The target is a ribbon-helix-helix domain-containing protein: MRGIDGNARHRQGVGSPRVDPFRRDFDMAQAGPVSRSVRLNGFATCLRLEVVYWRILERIAQANRCSVSAVLSYVDREVHLRHGGVRNFSGLVRVICVTWLQEARDVH

The starting nanobody, numbered sequentially along its chain: QLQLVESGGGLVQAGGSMRLSCAASGSTFGFPEGWHRQAPGKQRELVAAINIGGTDYDDSVKGRFTISRDNTKNTVYLQMNSLKVEDTAVYYCARSFLGVSRPRYWGQGTQVTVSS

Modelled complex:
């Protein structure tokens, strides 16, 4: 290896960009899983989401002047009424959170 | 794509009543409802909303206007009672995803004119 590695051009590993997805301002705690017991339309349910999603749910609740439990109950009821339910409710909630952030950024 | 169509506007005398309808075509999942109005020379303002946490009204219409929803018809209504000349405006229904402050979908508007 090397003195001079003409071979490395084809592998493209040498000189790869120094991209660090864990930059110093990335908060790893946001990825921590948190389970909460929530009441969804009269039924107690355990919902496990990463911290970042619970924080987004709080923002959605604030925007709608309601509790996080009310937001989740609304999502649960609407998905049953309109789509007959969903296999992975926590997955739907994560998609809802991302969609909400995308809609919030669409100002231009 | 979600489309919104208002109906029910027109001319009414002060003290009278009018009911506006907003029919939605397409999926309304995640889109709570709101009514806005724009009087000539003024900015568009929120009048009434059905949020996840309940209904909300501008102070100028509390006790006179009622927002309601018929899920089976995918339609939202604005019942306007005790109308005043200052209620004259174009009324728009609007939807935003889960309370995002800038609605993405708007109807074309319906004129409400209140004569003295």

Every structure and outcome here is a computed prediction, with no experiment to confirm it.

Were the binder to carry Leu98 to Phe and Gly99 to Leu in CDR3, how would it fare? Likely worse than the starting design, which remains the current lead. Leu98 rests against target Tyr74, and its backbone hydrogen-bonds to target Asn64 and Trp100. Phe98 trades all that for contact with target Ile96. Leu99 reaches target Ile60 and bonds to Asn64, apparently too little to compensate.

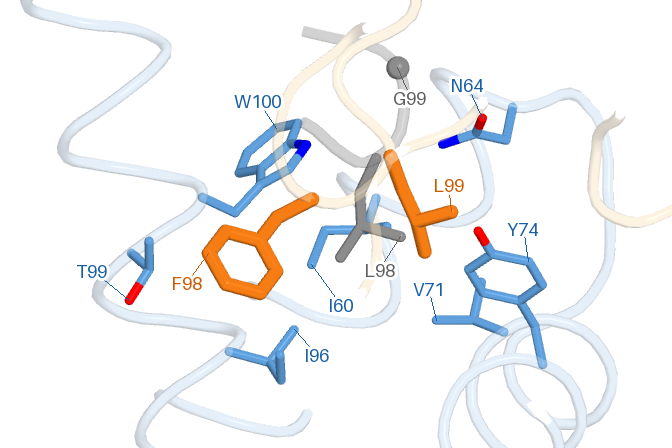
Leu98 to Phe and Gly99 to Leu near target Asn64, Tyr74 and Trp100, with old side chains gray, new ones orange and target residues blue. Throughout, dashed lines are the polar contacts of just the one model drawn; the text follows the consensus of the predictions, so the two can differ.

Does Phe29 to Tyr in CDR1, with Val100 to Trp in CDR3, make a better binder? No, the prediction is far poorer. Phe29 lies against target Glu78, Val79, Leu92 and Ile96, and Val100 against target Trp100, Glu103 and Ala104. A hydroxyl may be unwelcome in the largely greasy first patch, or an indole too bulky for the second, but the variant cannot be placed reliably.

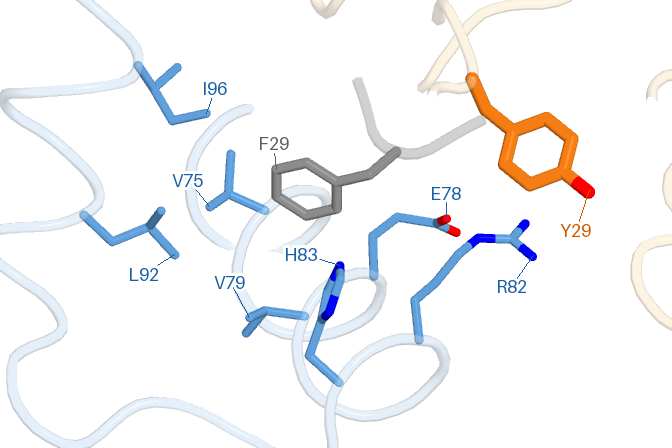
Phe29 to Tyr, overlaid on the earlier pose, among target Glu78, Val79, Leu92 and Ile96.

Up, down or flat: where does predicted binding go after Glu33 to Met in CDR1 and Asn51 to Phe in CDR2? Up, and both replacements are kept. Asn51 only grazes target Asn64, whereas Phe51 lies against Asn64 and Arg65, and nearby binder Gly53 gains a backbone-to-backbone hydrogen bond with that asparagine. Position 33 has no lasting contact either way. The broad ring is the more visible explanation, though this step cannot separate the two.

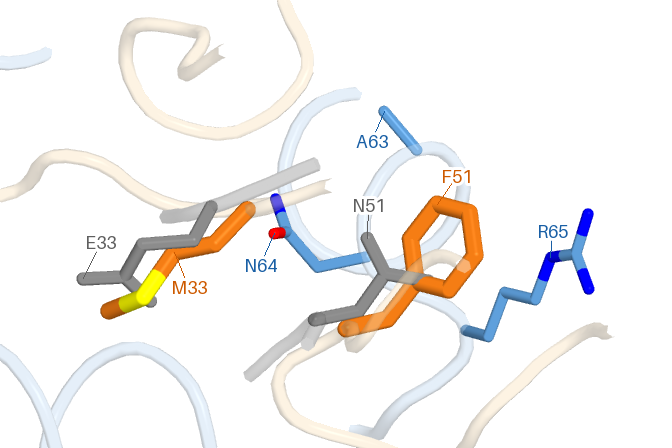
Asn51 to Phe and Glu33 to Met, with target Ala63, Asn64 and Arg65.

How would the current lead fare with Ser101 to Gln and Arg102 to Gly in CDR3? Likely better, and this pair also carries forward. Ser101 just brushes target Val107, while the longer glutamine settles against it. Arg102 hardly reaches target His108, so dropping its side chain probably sacrifices little.

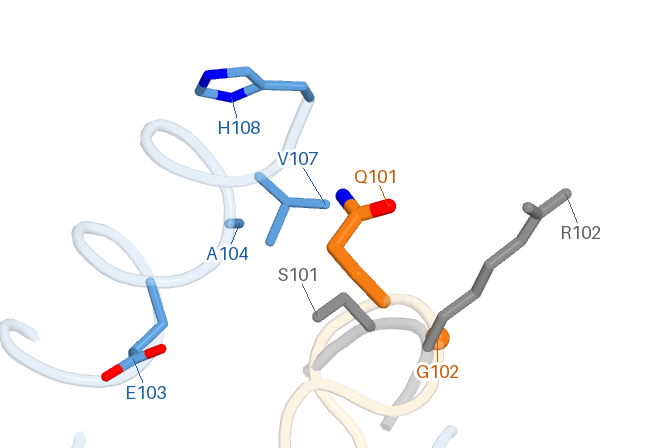
Ser101 to Gln and Arg102 to Gly near target Val107 and His108.

Is a version with Phe31 to His in CDR1 and Leu98 to Ile the better binder? No, it is predicted to be far worse. In the current lead, both positions lean on target Tyr74. Histidine is more polar than phenylalanine, and isoleucine branches closer to the backbone than leucine. Either could disturb the fit around that ring, though no dependable pose emerges to show it.

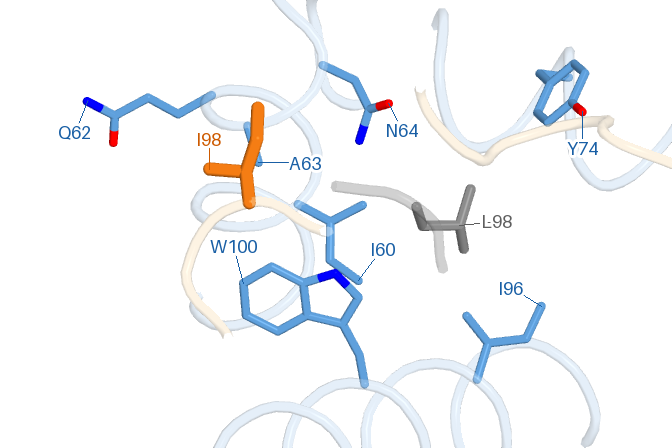
Leu98 to Ile, superimposed on the earlier pose, near target Asn64, Tyr74 and Trp100.

Does modelled binding rise, fall or hold after Phe29 to Tyr and, in CDR2, Ile52 to Ala? It falls sharply, leaving the binder's placement uncertain. Ile52 covers target Asn64, Cys66, Val71 and Tyr74, a surface alanine is probably too small to fill. Tyr29 has now appeared in two large losses, but never alone.

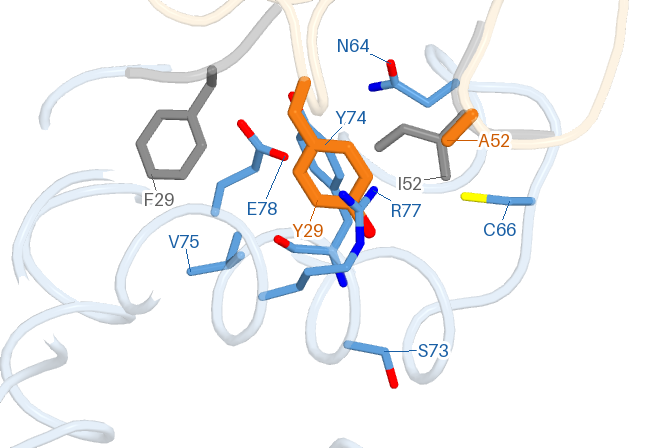
Ile52 to Ala and Phe29 to Tyr, set on the earlier pose, with target Cys66, Tyr74 and Glu78.

Suppose the binder carries Gly30 to Ala in CDR1 and Ile52 to Gln: how does it compare? Likely far worse than the current lead. The backbone of Gly30 hydrogen-bonds to target Tyr74, a residue Ile52 also touches. A polar amide may be a poor substitute for isoleucine's hydrocarbon, but the new contacts are too uncertain to read.

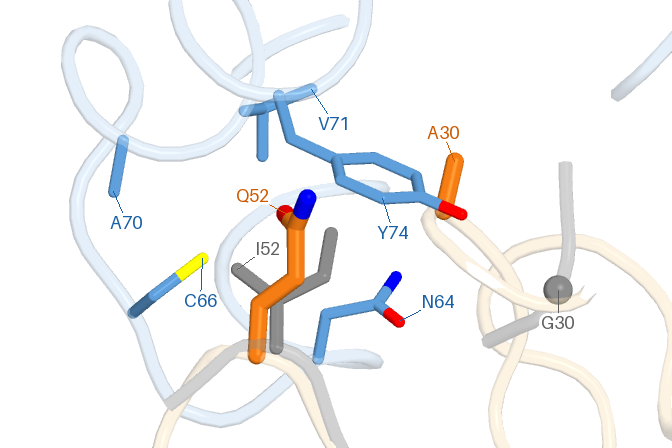
Ile52 to Gln and Gly30 to Ala, overlaid on the earlier pose, near target Cys66, Val71 and Tyr74.

Do Phe29 to Gln and, in CDR2, Asp56 to Gln give us a better binder? No, a far poorer one is predicted, with no trustworthy pose. Phe29 now nestles among target Tyr74, Val75, Glu78 and Ile96, while Asp56 forms a salt bridge with target Arg65. Glutamine supplies neither the ring nor the charge, and either loss could matter.

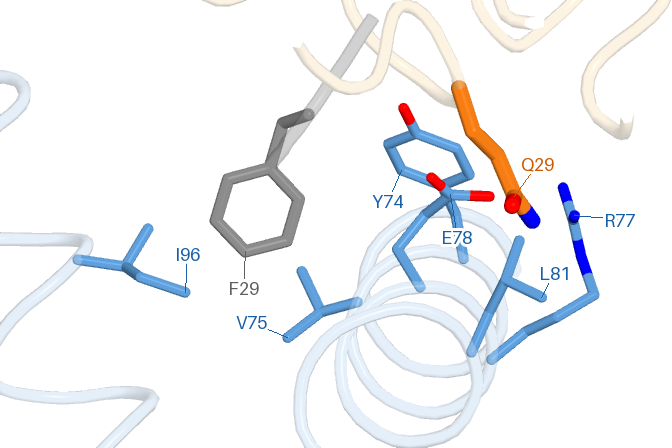
Phe29 to Gln, placed on the earlier pose, among target Tyr74, Val75, Glu78 and Ile96.

Up, down or flat after Thr28 to Ile in CDR1 and Arg104 to Glu in CDR3? Predicted binding goes down. Thr28 hydrogen-bonds to target His83, while Arg104 pairs with target Glu103 and touches Val107. Neither new residue holds a contact, and the binder shifts, its Gly30 and Phe31 leaving target Tyr74 for Trp100. Isoleucine lacks a hydroxyl, and glutamate plausibly repels the arginine's former partner.

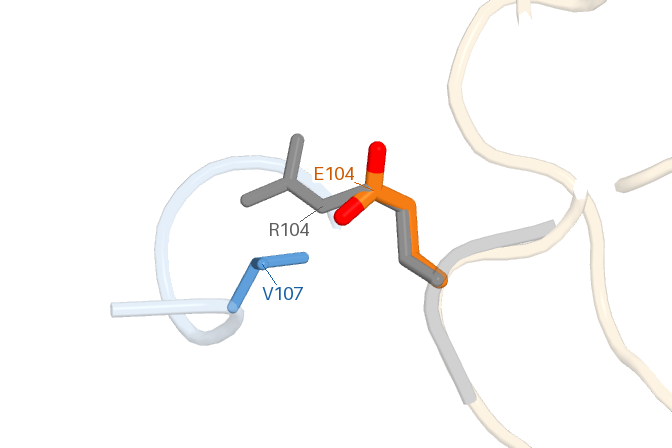
Arg104 to Glu near target Val107, with the old binder overlaid on the new pose.

Were we to try Thr28 to Glu and Ile52 to Thr, how would the design do? Likely far worse, with no clear way of sitting on the target. Threonine keeps isoleucine's branching but is smaller and more polar, so the patch around target Cys66 and Tyr74 may need hydrophobic bulk. Disturbing the bond from Thr28 to target His83 could also contribute.

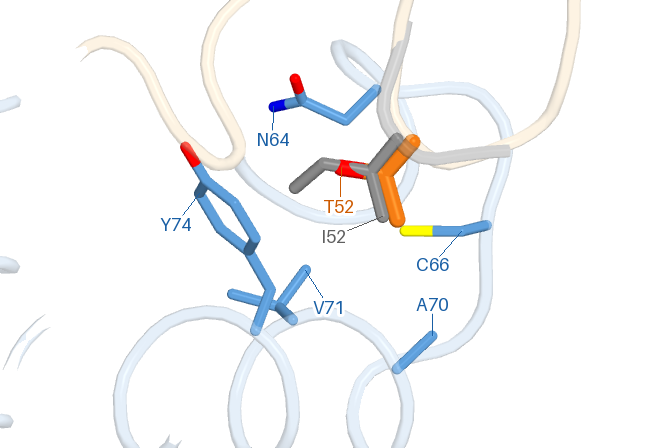
Ile52 to Thr, superimposed on the earlier pose, near target Asn64, Cys66 and Tyr74.

Would Thr28 to Asn, with Phe97 to Lys in CDR3, beat the current lead? No, weaker binding is expected. Phe97 lies against target Thr99 and Trp100, a surface that probably suits a ring better than a charge, and Lys97 merely skims target Ala104. Asn28 loses the bond to target His83, and CDR1 again slides from target Tyr74 toward Trp100.

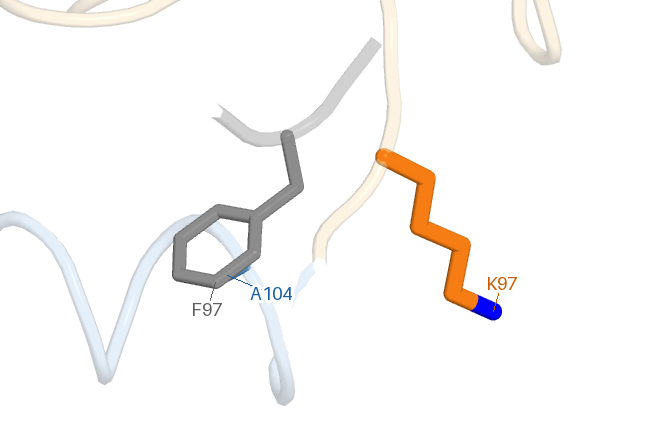
Phe97 to Lys near target Ala104, with the old binder set on the new pose.

Which way does predicted binding move with Val100 to Phe and Gln101 to Ser? Down. Val100 touches target Trp100, Glu103 and Ala104, yet the larger Phe100 keeps only Ala104, so extra bulk need not buy extra contact. Ser101 lets go of target Val107, and binder Arg104 loses its salt bridge to target Glu103.

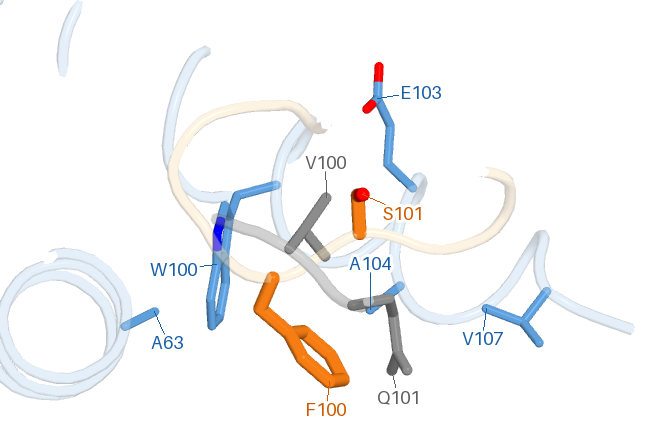
Val100 to Phe and Gln101 to Ser beside target Trp100, Glu103, Ala104 and Val107.

How would a binder with Phe97 to Leu and Val100 to Leu fare? Likely worse. Both positions stay hydrophobic, yet the pose changes. Leu97 takes over contacts with target Glu103 and Ala104, while Leu100 is left grazing target Arg65. Binder Phe29 also loses target Val75 and Glu78. Shape seems to matter here as well as greasiness.

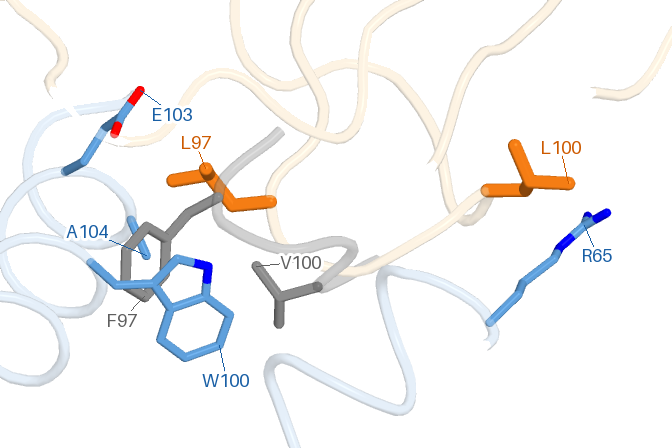
Phe97 to Leu and Val100 to Leu near target Arg65, Trp100 and Glu103, with the old binder placed on the new pose.

Is the binder better with Phe31 to Tyr and Gly53 to Tyr? No, it is computed to be far worse, and its placement is unreliable. Phe31 touches target Tyr74, and Gly53 bonds backbone to backbone with target Asn64. So close an approach may leave no room for a ring at 53, although the added hydroxyl at 31 cannot be excluded.

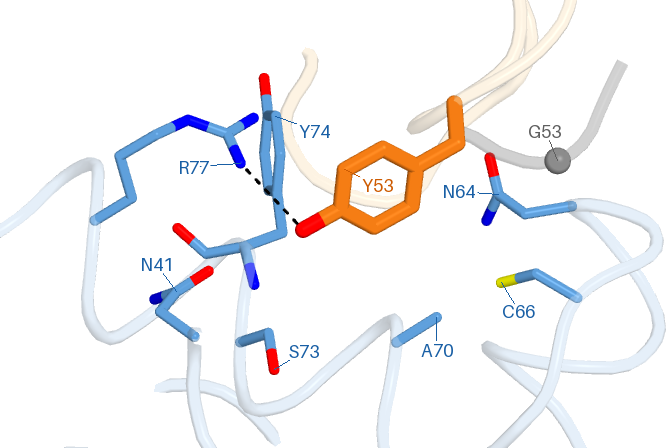
Gly53 to Tyr with target Asn64, Cys66, Ala70 and Tyr74.

Up, down or flat with Gly30 to Thr and Phe51 to Asn? Far down, by prediction. Asn51 gives up the ring's packing against target Asn64 and Arg65. In this variant Thr30 makes no lasting contact, and binder Phe29 loses target Tyr74. The result fits a useful role for Phe51, without isolating it.

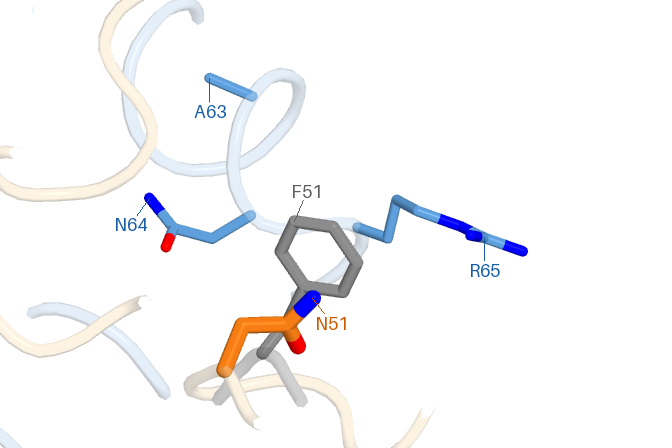
Phe51 to Asn beside target Ala63, Asn64 and Arg65.

Were the current lead given Phe29 to Ile and Arg104 to Tyr, how would it do? Likely far worse. Ile29 scarcely reaches target Tyr74 and Ile96, suggesting that a smaller hydrophobe cannot stand in for the ring. Uncharged Tyr104 loses the salt bridge to target Glu103, and CDR1's hydrogen bonds to target His83 and Tyr74 disappear too.

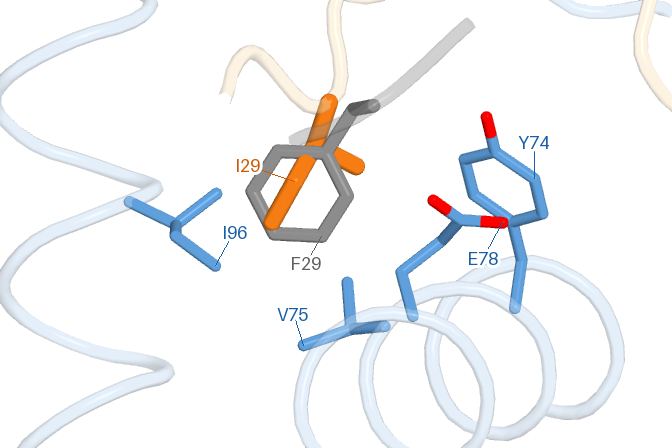
Phe29 to Ile among target Tyr74, Val75, Glu78 and Ile96.

Do Gly30 to Thr and Val100 to Ser make a better binder? Yes, the prediction improves, and both are kept. Thr30 preserves the backbone bond to target Tyr74, and Ser100 still touches target Trp100, Glu103 and Ala104, so the local contacts do not explain the gain. Framework changes may help: binder Asn74 gains a hydrogen bond to target Arg82, and binder Arg69 no longer sits near that like charge. Thr30 is thus tolerated here, which points toward Asn51 in their earlier joint loss.

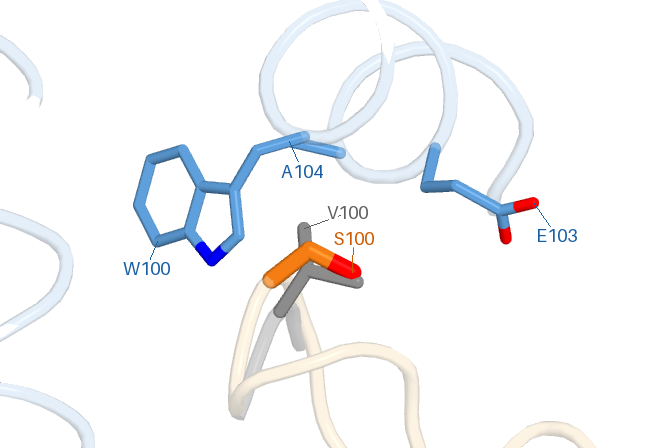
Val100 to Ser beside target Trp100, Glu103 and Ala104.

That step gives the best design overall: QLQLVESGGGLVQAGGSMRLSCAASGSTFTFPMGWHRQAPGKQRELVAAIFIGGTDYDDSVKGRFTISRDNTKNTVYLQMNSLKVEDTAVYYCARSFLGSQGPRYWGQGTQVTVSS

It carries Gly30 to Thr, Glu33 to Met, Asn51 to Phe, Val100 to Ser, Ser101 to Gln and Arg102 to Gly. It is predicted to bind far better than the start, with a confidently modelled interface.

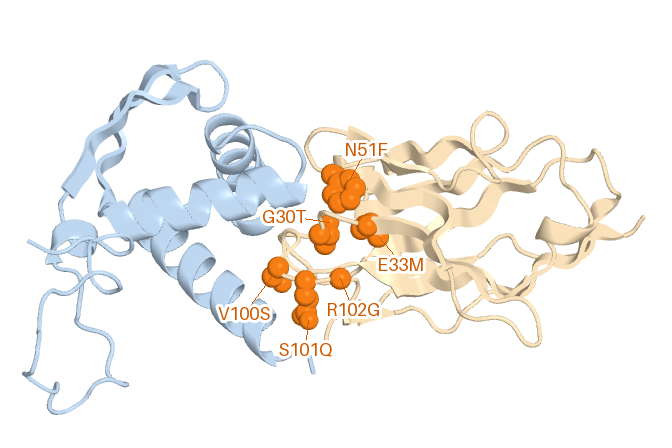
The whole final complex, with the target pale blue, the binder pale orange and side chains that differ from the start as orange spheres.

What, then, does this target want? Replacements come in pairs throughout, so each preference is an inference. The predictions favor hydrophobic packing around target Tyr74, from binder Phe29, Phe31, Ile52 and Leu98, with further rings at 51 against target Asn64 and Arg65 and at 97 against target Trp100. They favor glycine at 53, a small residue at 100, and glutamine at 101 to reach target Val107. They also favor matched polar partners: binder Thr28 with target His83, binder Asp56 with target Arg65, and binder Arg104 with target Glu103 and Asp106. They argue against smaller or more polar residues at 29 and 52, added bulk at 53 or 100, reshaping 97 or 98, and giving up the positive charge at 104.